# Designing a minibinder for a Bacillus DUF3055 domain-containing protein

Target sequence: MFDYLYQTTEDTKVHHVGFVTNDFRYDLALIYTNQFFGKTMILCIQSGTSALFDHSDLDDIDMVQSVFKLRTPQEAAEIANFLRYQISNLPFENQY

Starting binder: GIEEIEEGIEWVAKELLRIKKSGEYDSEEAEYIFSKIDSLIEEVERELKINRRNTEAVITLQAMLFRLYLLKNVLIEIVNQ

In silico complex, binder last:
Amino acid sequence: MFDYLYQTTEDTKVHHVGFVTNDFRYDLALIYTNQFFGKTMILCIQSGTSALFDHSDLDDIDMVQSVFKLRTPQEAAEIANFLRYQISNLPFENQY
Amino acid sequence: GIEEIEEGIEWVAKELLRIKKSGEYDSEEAEYIFSKIDSLIEEVERELKINRRNTEAVITLQAMLFRLYLLKNVLIEIVNQ
């Protein structure tokens, strides 16, 4: 039996994307959860790491390179631009 | 620094577990824990910017941010019961 700090369920969208940059494959999951107060959880399969980013966090190319162990600053900039686009273009419906 | 943040997160987790097991807290206690969580989040964000080129530090701090937000949700659930 576990002592749970939390155990909760959320209905959310997960955007799975796989792509090739130069000579390397990346597989990402973007989890558009409400649990992180405006940040999106991004899981990178290749690095085995995740991060909580909002749009402005993705301006920090060094942080993106560091957390996902990306090979070059150019690769990190491309992935950060992609992620900024994905977060900005989330199919979130307007609230009434 | 990072060690002080870890100690703070551990304290919050222990306090929330105590409250969940006992079912007892007051509004001043809840307000204090909320304030502590938010302060720790701010400290993590500052450390992320300072250490943004240090992979091990960024991974640790991102994990801390994850933990703090989930602990904040725990407290929100508690006070909304």

All structures and binding effects here are a model's predictions, not measurements.

## Mutant 1

Q: How do binder mutations K to R at position 20 and Q to L at position 62 change affinity?

A: They probably lower it sharply against the starting design, our reference. No reliable complex emerges. K20 (helix 1) hydrogen-bonded to the target's backbone at Y4 and L5, and Q62 (helix 3) at L52. Leucine's side chain cannot hydrogen-bond, which may explain the loss.

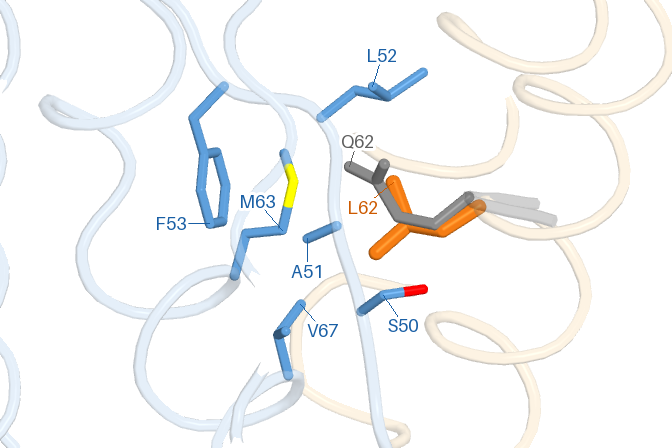
Q to L at position 62, with the old side chain gray, the new orange, and target residues including A51 and L52 blue. Dashes in these pictures mark polar contacts in a single prediction; a bond that most other predictions lack is treated as absent in the text.

## Mutant 2

Q: How do Y to W at position 69 and V to A at position 74 compare with the reference?

A: They probably underperform it. On helix 3, W69 keeps target F36 and F37 but loses K39 and L52, so the larger ring may fit poorly. A74 still touches target Y6.

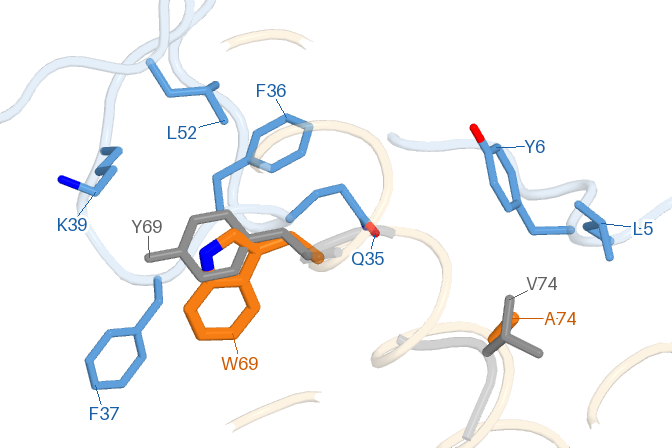
Y to W at position 69 and V to A at position 74, near target Y6, F36 and F37.

## Mutant 3

Q: Are E to D at position 47 and F to M at position 66 an upgrade?

A: Yes, a predicted upgrade, and both carry forward in the new reference. Position 47 (helix 2) makes no lasting target contact either way. M66 (helix 3) keeps target F36 and M41 and adds S50, A51 and L52. Flexible methionine may follow this strand surface better than a rigid ring, though its effect is not isolated.

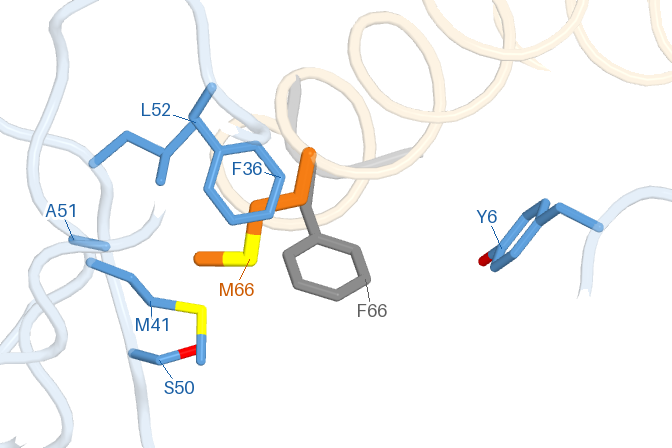
F to M at position 66, near target F36, M41 and L52.

## Mutant 4

Q: Are Q to A at position 62 and L to E at position 70 good or bad news?

A: Very bad news: predicted binding falls steeply, with no dependable placement. Alanine cannot reproduce Q62's hydrogen bond, and glutamate puts a charge where L70 (helix 3) lay against target Y6 and F36. Either could be responsible.

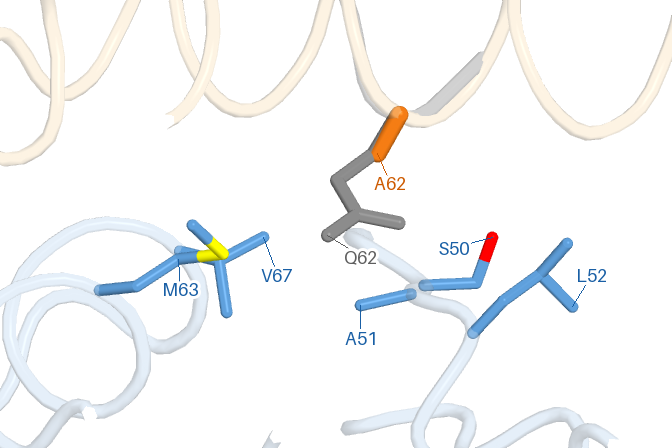
Q to A at position 62, laid onto the earlier design's pose near target A51 and L52.

## Mutant 5

Q: How do K to R at position 21 and V to E at position 58 change affinity?

A: They probably lower it greatly. R21 (helix 1) preserves the salt bridge to target D3. E58 (helix 3) trades valine's packing against target S66 and V67 for a hydrogen bond to S66. Charge probably suits this largely nonpolar spot poorly.

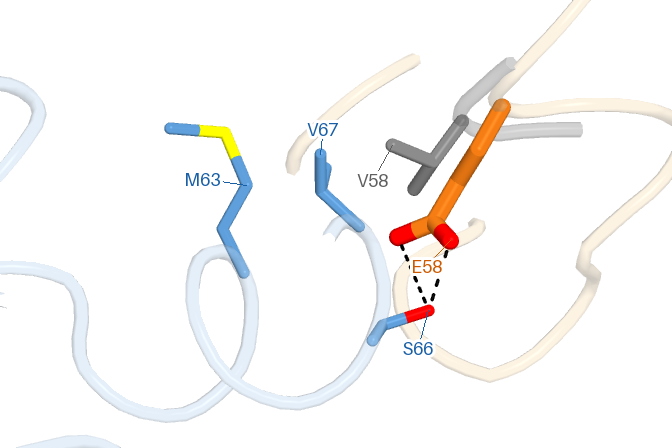
V to E at position 58, near target M63, S66 and V67.

## Mutant 6

Q: How do L to Q at position 16 and R to K at position 52 compare with the reference?

A: They probably underperform it. Q16 (helix 1) gives up a faint contact with target L5. In the binder's loop, K52 loses arginine's salt bridge to target D62 and packing against M63, suggesting that positive charge alone is insufficient.

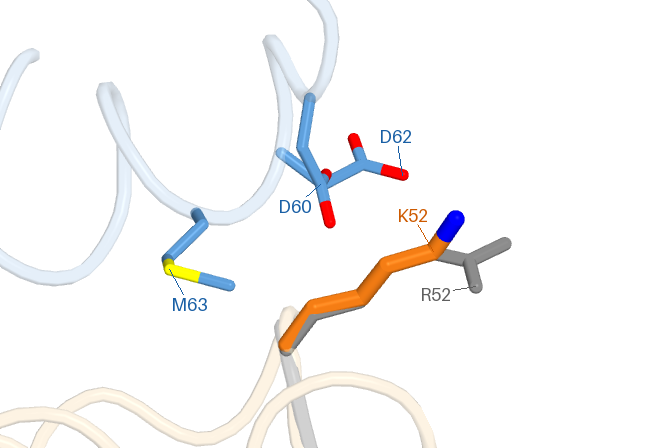
R to K at position 52, near target D60, D62 and M63.

## Mutant 7

Q: Are Y to N at position 69 and L to K at position 70 an upgrade?

A: No, a predicted downgrade. The shorter N69 no longer reaches target K39 and L52. K70 retains target Y6 and F36 and adds a hydrogen bond to Q35, so losing tyrosine seems the likelier cost.

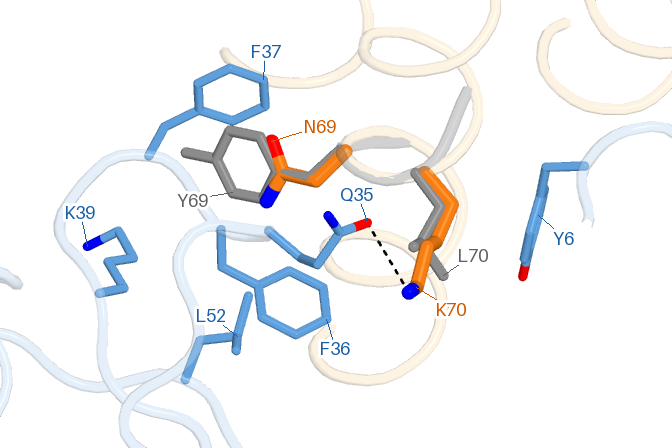
Y to N at position 69 and L to K at position 70, near target Q35, F36 and F37.

## Mutant 8

Q: Are L to F at position 16 and V to L at position 74 good or bad news?

A: Bad news: binding is expected to suffer. F16 now leans on target L5 and Y6, and L74 additionally reaches T8. However, binder N73 loses its hydrogen bond to the target's Q35 backbone, perhaps because the extra bulk shifts the fit.

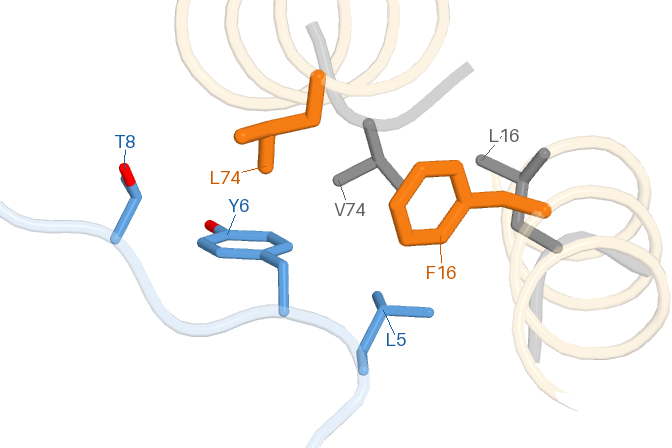
L to F at position 16 and V to L at position 74, near target L5, Y6 and T8.

## Mutant 9

Q: How do L to W at position 48 and L to I at position 70 change affinity?

A: They probably lower it. W48 (helix 2) keeps target M63, and I70 keeps Y6 and F36. Yet binder R52 leaves target M63 and binder T55 leaves S66, so tryptophan may disturb its neighbours.

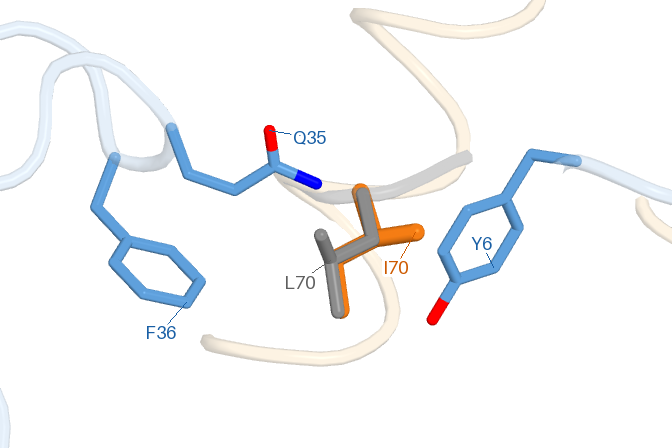
L to I at position 70, near target Y6 and F36.

## Mutant 10

Q: How do K to W at position 20 and K to V at position 72 compare with the reference?

A: They probably match it, and the reference stays. W20 retains the hydrogen bond to the target's L5 backbone and adds packing there. V72 (helix 3) still touches target F37. Neither lysine's charge appears essential.

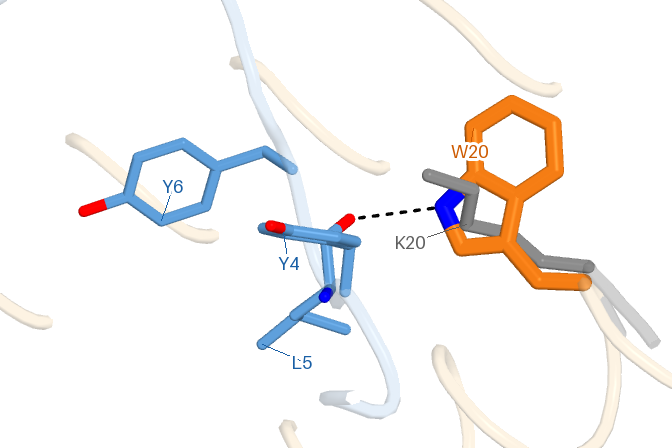
K to W at position 20, near target L5.

## Mutant 11

Q: Are L to N at position 48 and M to P at position 66 an upgrade?

A: No, a predicted downgrade. N48 still meets target M63, but P66 loses target S50 and A51, and binder T55 releases target S66. Proline is short and may also distort helix 3.

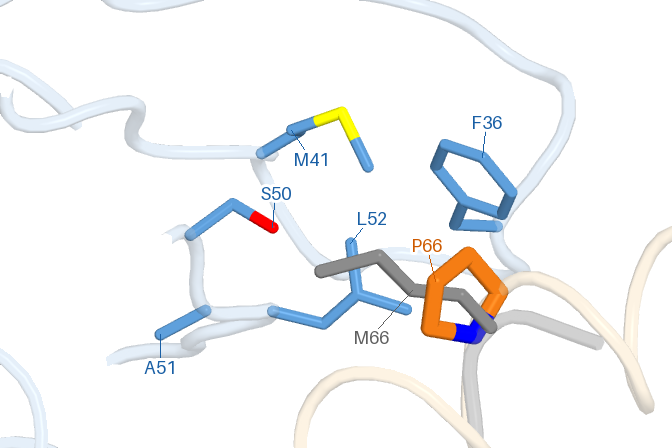
M to P at position 66, near target M41, S50 and A51.

## Mutant 12

Q: Are T to N at position 55 and Q to I at position 62 good or bad news?

A: Very bad news: predicted binding drops sharply. N55 (helix 3) preserves threonine's contacts with target S66 and K69. I62 touches target A51 but loses the hydrogen bond to L52. Leucine, alanine and isoleucine all lack glutamine's amide, pointing to that bond as an anchor.

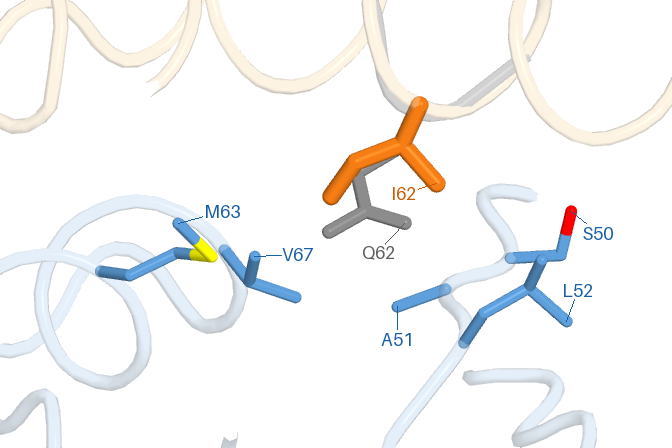
Q to I at position 62, near target A51 and L52.

## Mutant 13

Q: How do L to F at position 17 and V to A at position 74 change affinity?

A: They probably leave it about unchanged, so neither is kept. F17 (helix 1) holds target D3 but loses L5, while A74 keeps Y6. Alanine's apparent tolerance here suggests that W69 caused the setback in mutant 2.

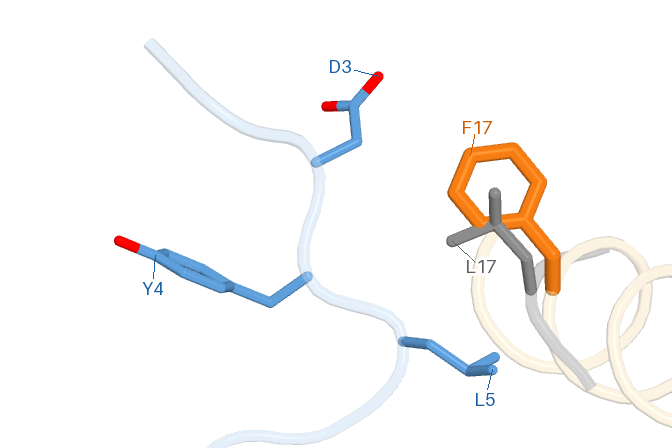
L to F at position 17, near target D3 and L5.

## Mutant 14

Q: How do R to Q at position 52 and I to T at position 59 compare with the reference?

A: They probably underperform it. Neutral Q52 replaces the salt bridge to target D62 with a hydrogen bond and loses D60. T59 (helix 3) only grazes target T49 and leaves V67. Both lost charge and reduced nonpolar packing could contribute.

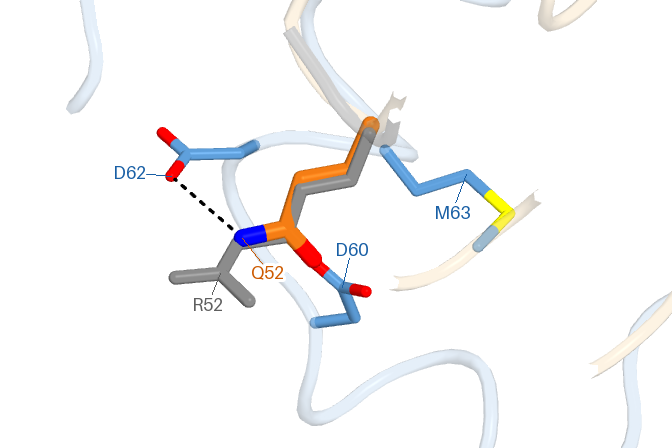
R to Q at position 52, near target D60 and D62.

## Mutant 15

Q: Are R to Y at position 53 and M to F at position 66 an upgrade?

A: No, a predicted downgrade. In the loop, Y53 hydrogen-bonds to target D62 where arginine formed a salt bridge. F66 gives up target S50, A51 and L52, consistent with methionine fitting better.

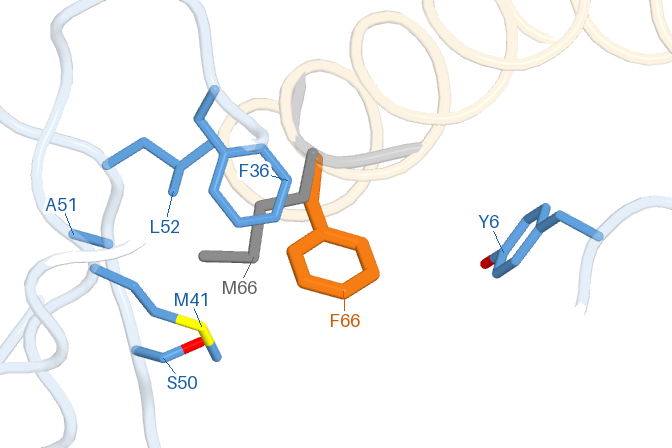
M to F at position 66, near target S50, A51 and L52.

## Mutant 16

Q: Are I to L at position 59 and V to M at position 74 good or bad news?

A: Bad news: modelled binding weakens. M74 adds target L5, but L59 loses target V67, as does binder V58. Leucine is as hydrophobic as isoleucine, so shape may matter at 59.

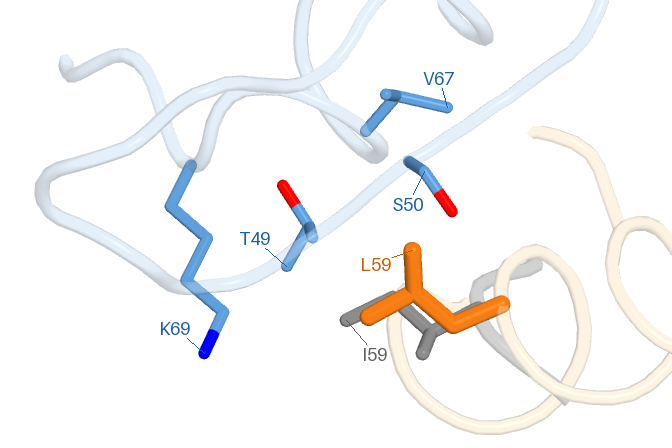
I to L at position 59, near target T49 and V67.

## Mutant 17

Q: How do V to I at position 58 and Y to K at position 69 change affinity?

A: They probably lower it drastically, and no trustworthy complex is predicted. Isoleucine may crowd target S66 and V67, while lysine removes the ring beside target F36 and F37 and could repel target K39.

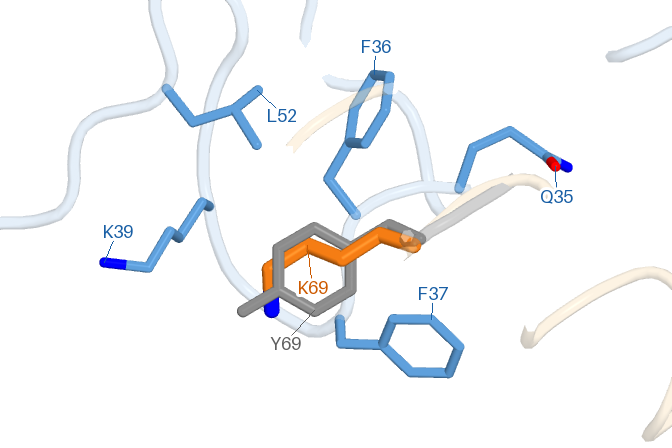
Y to K at position 69, near target F36, F37 and K39.

## Mutant 18

Q: How do A to R at position 13 and L to K at position 70 compare with the reference?

A: They probably outperform it, and both enter the new reference. R13 (helix 1) rests against target L5, which alanine only brushed. K70 keeps target Y6 and F36 and hydrogen-bonds to Q35, plausibly combining a nonpolar stem with a polar tip. It also appeared in the weaker mutant 7, and neither mutation earns sole credit.

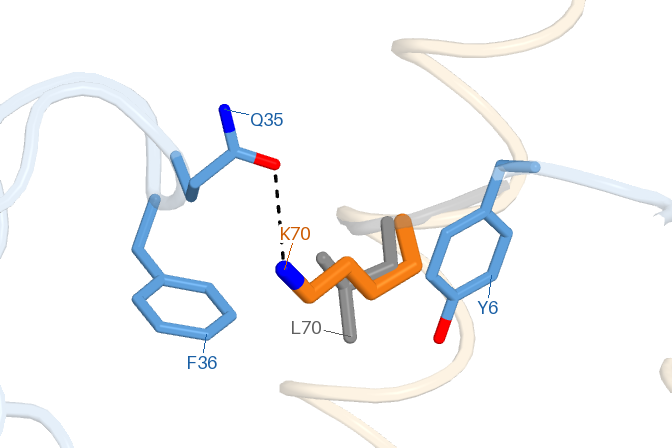
L to K at position 70, near target Y6, Q35 and F36.

## Mutant 19

Q: Are L to F at position 48 and R to Y at position 52 an upgrade?

A: No, a large predicted downgrade. F48 keeps target M63, but Y52 loses the salt bridge to target D62 and the backbone hydrogen bond to S66. Binder T55 also leaves target S66, suggesting that the rings unsettle this region.

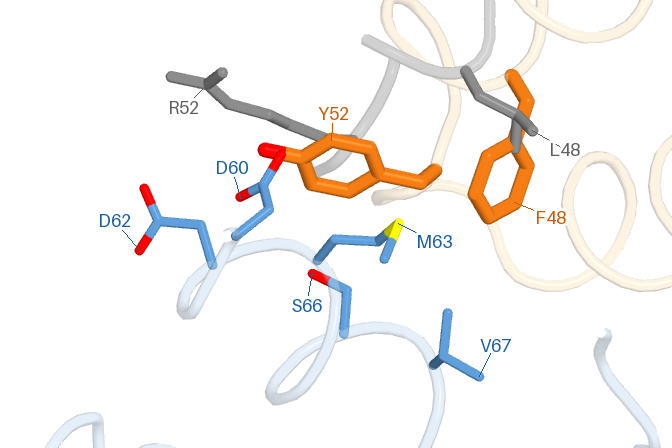
L to F at position 48 and R to Y at position 52, near target D62, M63 and S66.

## What this target wants

Mutant 18 is the best overall, predicted to bind far better than the start through a confidently modelled interface. It carries R13, D47, M66 and K70.

Final binder: GIEEIEEGIEWVRKELLRIKKSGEYDSEEAEYIFSKIDSLIEEVERDLKINRRNTEAVITLQAMLMRLYKLKNVLIEIVNQ

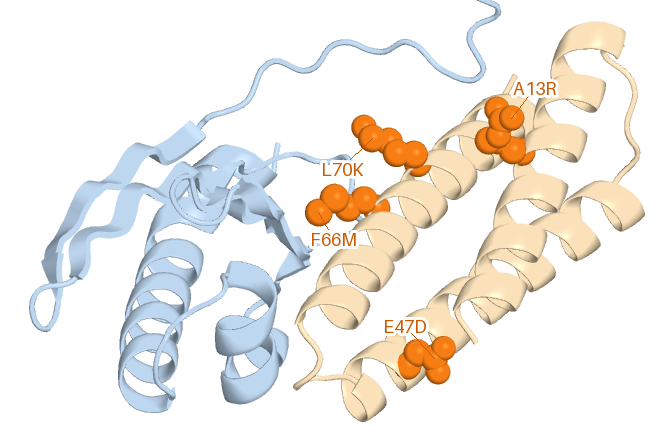
The final complex, with the target pale blue, the binder pale orange and changed side chains as orange spheres.

Because mutations came in pairs, individual preferences are inferences. On binder helix 3, the predictions favor glutamine at 62 to hydrogen-bond with the target's L52 backbone, flexible methionine at 66 against M41 and the S50 to L52 strand, and tyrosine at 69 spanning F36, F37, K39 and L52. Lysine at 70, reaching target Q35, does well alongside arginine at 13 on target L5.

Around the target's D62 to V67 helix, they favor arginines at binder positions 52 and 53 for the acidic D62, with nonpolar L48, V58 and I59 covering target M63 and V67. Binder positions 17, 20 and 72 look more forgiving.

The predictions argue against nonpolar residues at binder position 62, negative charge at 58, proline at 66, rings at 48 or 52, and larger side chains at 74, where added contacts bring no expected gain.